Nanobody recognition of a thiamine-binding protein domain

The target was a thiamine-binding protein domain-containing protein from the Bacteroidota/Chlorobiota group.

Target sequence: MDEKVISAEVSFIPIETNNYFEDVNEVLQIIKNAGIQYEINSFSTIVFGEKTKVFGLLRTIFDAMDVNSKFILVAKISNTCGCKIKN

Starting nanobody, numbered sequentially along the chain: EVQLAESGGGLVEPGGSLRLSCAASGRTYSIVRMGWGRQAPGKQRELVATIMSSGRTHYVDSVKGRFTISRDNAKNTVYLQMNSLKPEDTAVYYCNALFTDDDLYTFESWGQGTQVTVSS

Predicted complex (target, then binder):
């Protein structure tokens, strides 16, 4: 299984809600529990992992939050930039 | 394969209580969310209570203060304590769960349903 490591910058933006920070914190917990590398900053979170896991995480965030909230999920996904250490 | 098994439904008078249980069996890797949905005749199924892996709960307005969702992580079991039942709570109640596997693929499962009838 030679999946290359990719990266995604993920922004979860709750809309029409009184629970903005609670919703963001729930998504952060999902990311933290995913078992892949992440870096949290003030506006977004960058995740690094095998392609299957990164796309799986995006789907997990969407499905987990879909039932009780409205949101925009934004992802910037890279397949080349710094994703592999060596060939 | 994951299976969800509900129990605890039945016939109860208005003002009464019931406690629903749902046990997850089969291979499960990580539970993201569990919950209870219900479907009354002629209506769409609605999720009425959910509990996230963090422990955060959500309820629809019609059941707030009357229903309590809880989870026993050691048994992979979720409960719905239903108090002060009303005729409008009559429905088939379904257990719901969202899981992930080692590759973070998401699986959603629904149980077979258990009938709750609130009638004098």

All structures and binding effects described here came from computational prediction, not from experiment.

1. The mutant D103F+Y105F was predicted to leave affinity essentially as it was. Both CDR3 positions lay against target T52 before and after, and F105 also reached target F55, G56 and R59. The wider nonpolar contact brought no evident advantage, so the starting design remained the incumbent.

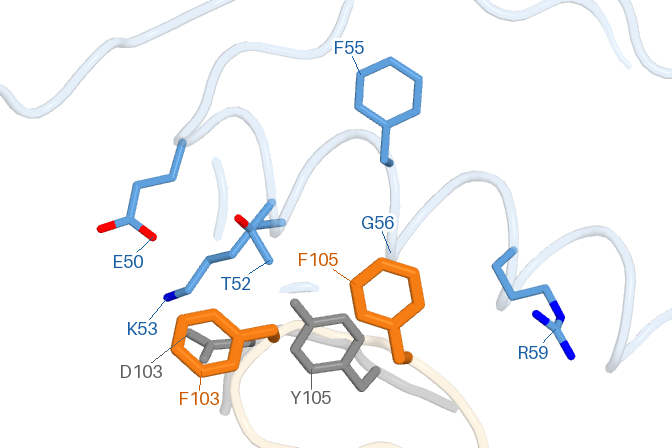
D103F+Y105F beside target E50, T52, K53, F55, G56 and R59, with old side chains gray, new ones orange and target residues blue. Here and below, any dashes link polar atoms that lie close in one sampled model; the description keeps to bonds found in a majority of the models.

2. With T50K, the model suggested less avid binding. The CDR2 threonine had hydrogen-bonded to N68 in a target loop; lysine instead met target V67 and bonded to its backbone. Binder R33 lost its own contact with that valine, so the long side chain may have disturbed a site better suited to a short polar one.

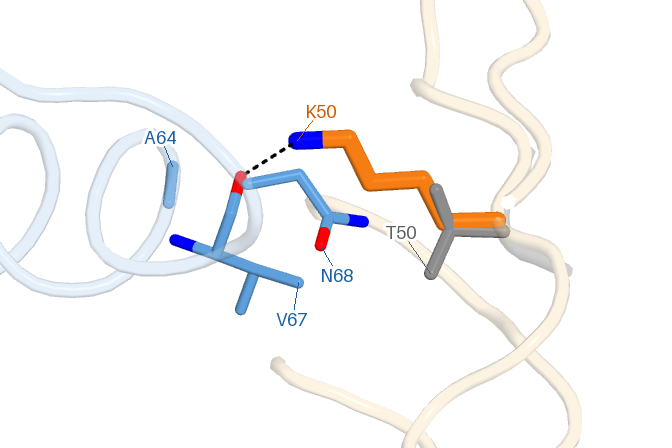
T50K with target A64, V67 and N68.

3. Under D103Y+Y105F, predicted binding was largely unaffected. Both new rings rested on target T52, as the old side chains had. A second aromatic pair had thus offered nothing over the original, and it was not kept.

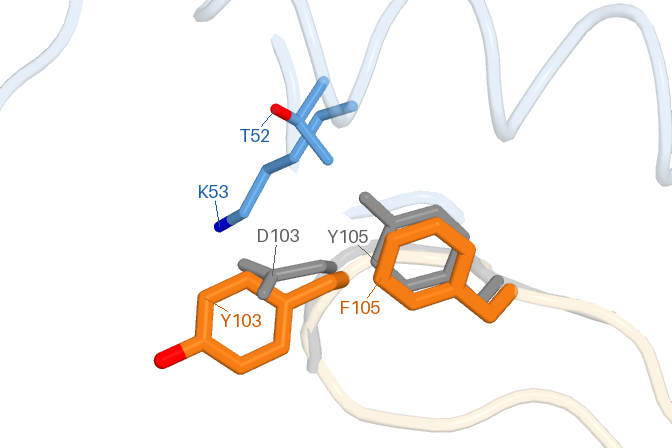
D103Y+Y105F with target T52 and K53.

4. With V32E+L98F, computed binding came out far weaker than the incumbent's, and no reliable complex was obtained. V32 in CDR1 had only grazed target T60 and A64, while L98 in CDR3 had rested on target D63 and A64. A carboxylate near this partly nonpolar, partly acidic surface could have been costly, but the mutant did not separate the changes.

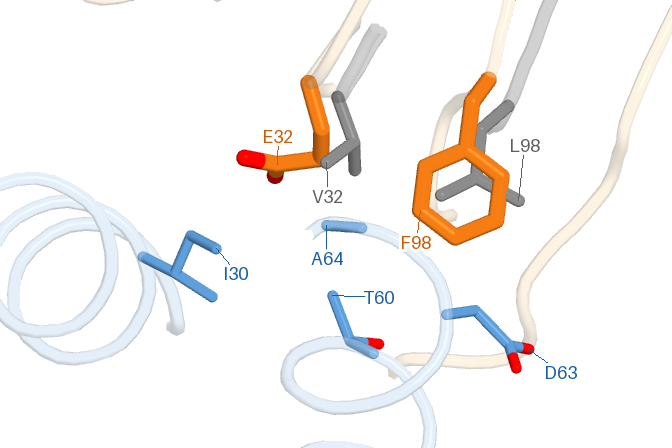
V32E+L98F with target I30, T60, D63 and A64.

5. V32Y weakened predicted affinity. Tyrosine pressed against target I30 and T60, where valine had made little contact. Meanwhile binder D103 left target T52, and binder L104 lost its backbone hydrogen bond to target T60. The ring may have been too bulky for the site.

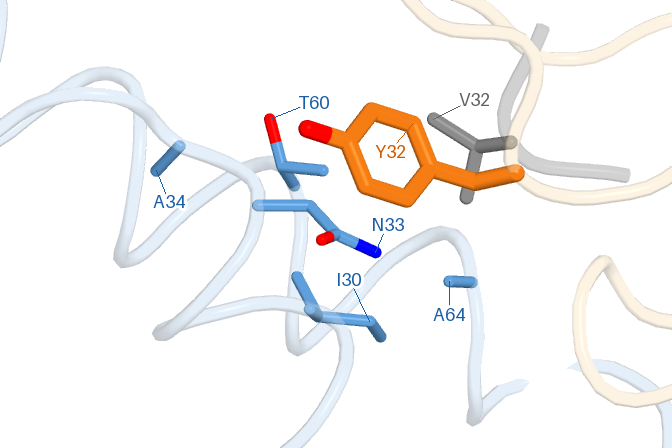
V32Y with target I30, N33, A34, T60 and A64.

6. With F99W, the binder was expected to bind much as before. Neither ring at this CDR3 position engaged the target consistently, which probably explained the indifference, although neighbouring binder T100 slipped off target T60. The incumbent stood.

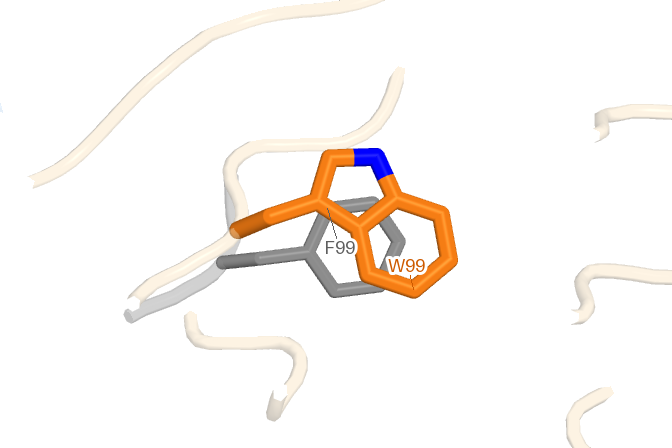
F99W, with no target residue near enough to be drawn.

7. Under R33D, predicted binding was far worse, and the binder could not be placed with confidence. The CDR1 arginine had donated hydrogen bonds to the backbone of target D63 and A64 and lain against target V67. Aspartate lacked both the reach and the donor groups, and its charge was probably unwelcome near the target's D63.

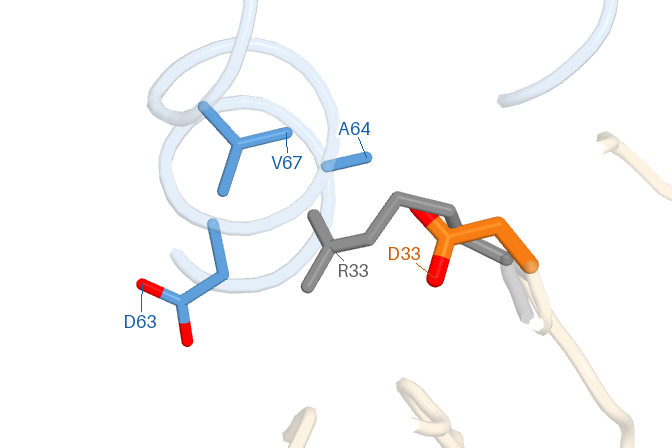
R33D laid onto the earlier design's pose, with target D63, A64 and V67.

8. With Y105H, modelled binding came out stronger, and this mutant became the incumbent. Histidine sat on target T52, as tyrosine had, and binder V32 gained contact with target I30. The contacts did not clearly explain the improvement. Notably, the D103 contact and L104 backbone bond lost in mutant 5 vanished here too, so neither seemed essential.

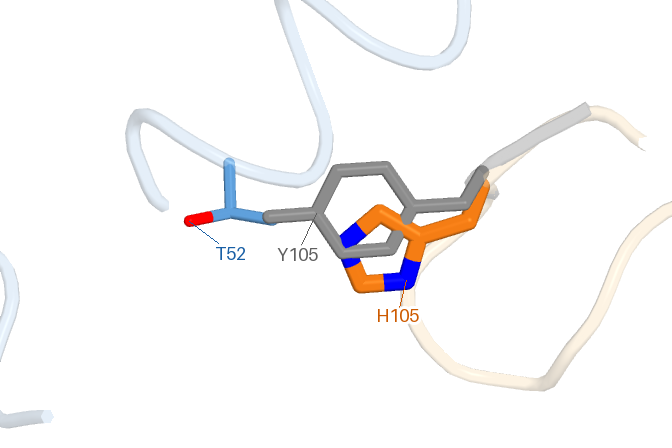
Y105H with target T52.

9. D103N left predicted affinity about where it was and was not retained. Aspartate and asparagine alike only brushed target T52 and K53. Despite the nearby lysine, the negative charge apparently contributed little.

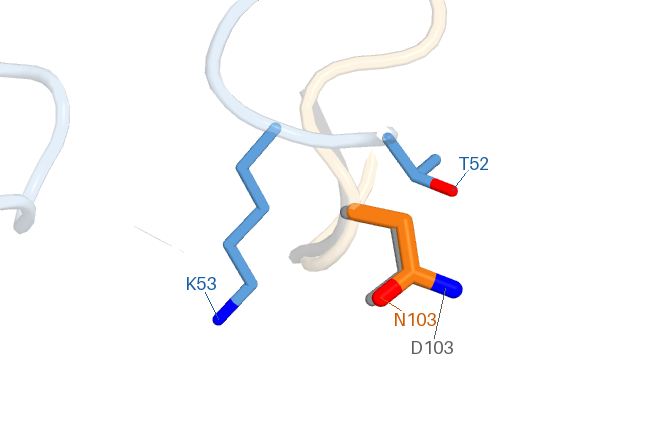
D103N with target T52 and K53.

10. With L98K+D102E, the binder was predicted to bind far less avidly, with no dependable placement on the target. Binder D102 had scarcely touched target K53, whereas L98 had covered target D63 and A64. Putting a charge into that close contact seemed the likelier cause, even with an acid nearby, but neither change was tested alone.

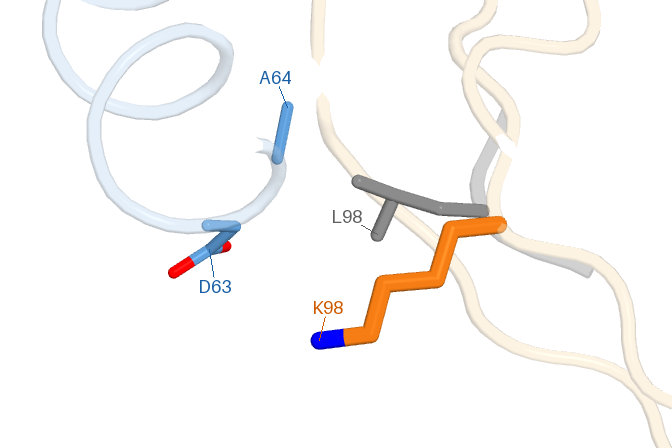
L98K with target D63 and A64.

11. Under M52Y+S53A, predicted binding was better, and the pair entered the incumbent. In CDR2, methionine had rested on target E26. Tyrosine kept that contact, extended to target A64 and M65, and hydrogen-bonded to the A64 backbone and to target N68. Binder position 53 merely gave up a glancing contact with target N33. A ring bearing a hydroxyl plausibly suited this mixed polar and nonpolar site, although its share of the gain was not isolated.

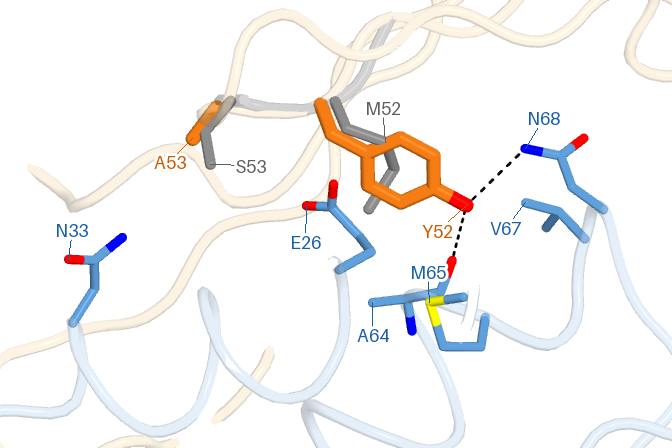
M52Y+S53A with target E26, N33, A64, M65, V67 and N68.

12. With L98F+T106S, computed binding came out about equal to the incumbent's, and neither change was kept. Phenylalanine preserved leucine's contacts with target D63 and A64 and added target T60, while serine lost threonine's hydrogen bond to that same residue. A gain and a loss may have cancelled. The ring's acceptance here also cast suspicion on V32E in mutant 4, though the background differed.

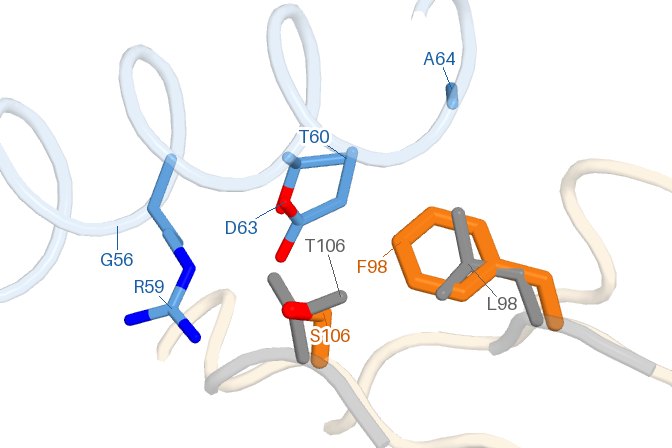
L98F+T106S with target G56, R59, T60, D63 and A64.

13. H58T+L98P sharply weakened predicted affinity and gave no trustworthy complex. H58 in CDR2 had touched and hydrogen-bonded to target N68, which threonine might have been too short to reach. Proline could have distorted the base of CDR3 and removed leucine's contact with target D63 and A64. Either change might have sufficed.

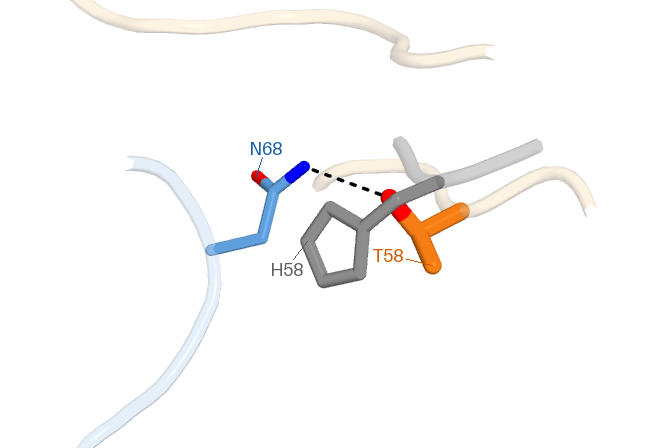
H58T with target N68.

14. With R33I+L104R, the model pointed to far less avid binding. Isoleucine still touched target A64 and V67 but could not supply arginine's hydrogen bonds to the target backbone. R104 regained a backbone bond to target T60, yet lost leucine's contact with target L57 and brought a positive charge beside target K53. Binder L47 also left target V67. The result echoed R33D, but both changes were plausible liabilities.

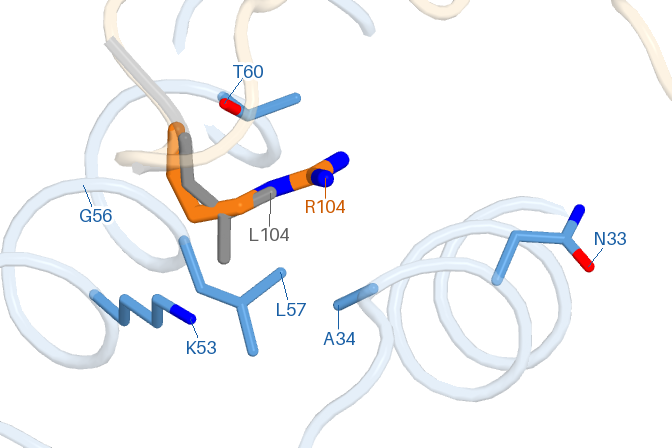
L104R with target N33, A34, K53, G56, L57 and T60.

15. Under Y52L+R56K, predicted binding was far worse. Of tyrosine's contacts, leucine retained only target E26. Binder R56, also in CDR2, had formed a salt bridge with target D23 and a hydrogen bond to the backbone of target E22; lysine instead paired with the E22 side chain and touched E26. Keeping the charge and a hydrophobic neighbour was not enough, perhaps because the hydrogen bonds of both original residues were lost.

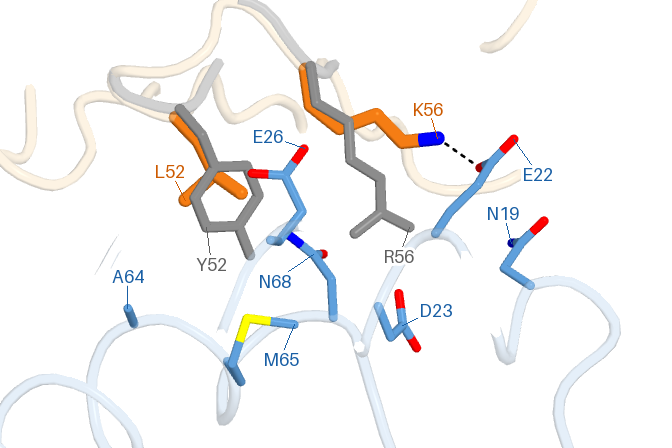
Y52L+R56K with target N19, E22, D23, E26, A64, M65 and N68.

16. With T28G+T100Y, modelled binding came out stronger, giving a new incumbent. Position 28 in CDR1 had no lasting target contact in either form. In CDR3, tyrosine kept threonine's contact with target T60 and added a hydrogen bond to the backbone of target N33. Its longer reach was the more visible explanation, though glycine might have altered its own loop.

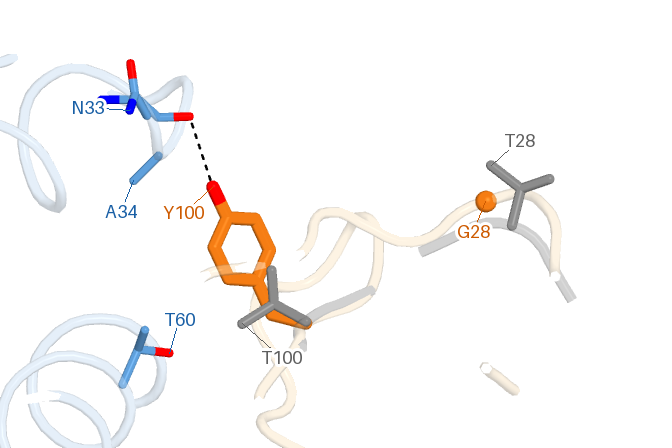
T28G+T100Y with target N33, A34 and T60.

17. Y100A lowered predicted affinity and was discarded. Alanine reached neither target N33 nor T60, and binder Y52 lost its hold on target A64. New contacts elsewhere, including binder S54 against target Q29, did not compensate. Since G28 was unchanged, this mutant showed that the tyrosine itself mattered in the model.

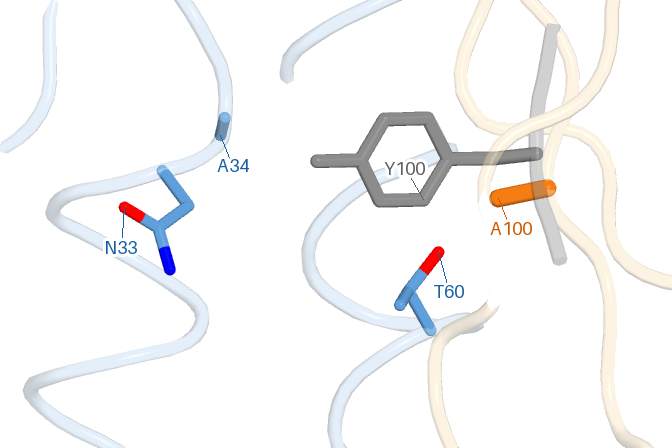
Y100A with target N33, A34 and T60.

The best design was mutant 16, which carried T28G+M52Y+S53A+T100Y+Y105H. It had a confidently modelled interface and was predicted to bind far better than the starting nanobody.

Final sequence: EVQLAESGGGLVEPGGSLRLSCAASGRGYSIVRMGWGRQAPGKQRELVATIYASGRTHYVDSVKGRFTISRDNAKNTVYLQMNSLKPEDTAVYYCNALFYDDDLHTFESWGQGTQVTVSS

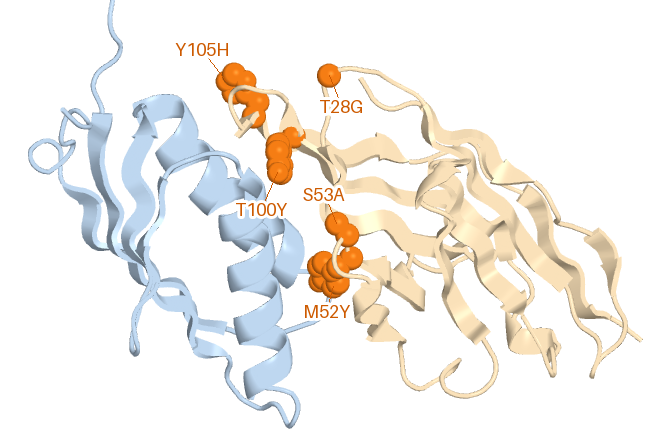
The final complex, with the target pale blue, the binder pale orange and side chains differing from the start as orange spheres.

Against this target, the predictions favored side chains that combined close contact with hydrogen bonding, often to the target's backbone. These were arginine at binder position 33, facing target D63 and A64; tyrosine at 52, spanning target E26 to A64 and N68; and tyrosine at 100, linking target N33 and T60. Binder T50 and H58 offered polar partners to target N68, and R56 complemented the target's acidic E22 and D23. The best designs also kept nonpolar leucines at binder positions 98 and 104, and histidine was preferred to tyrosine at 105 for reasons that remained unclear.

The predictions disfavored tyrosine at binder position 32, lysine at 50, aspartate at 33 and alanine at 100. On the less direct evidence of paired changes, they also argued against new charges at 32, 98 or 104, proline at 98, and replacing Y52, R56 or H58. The changes tried at 99 and 103 made little difference.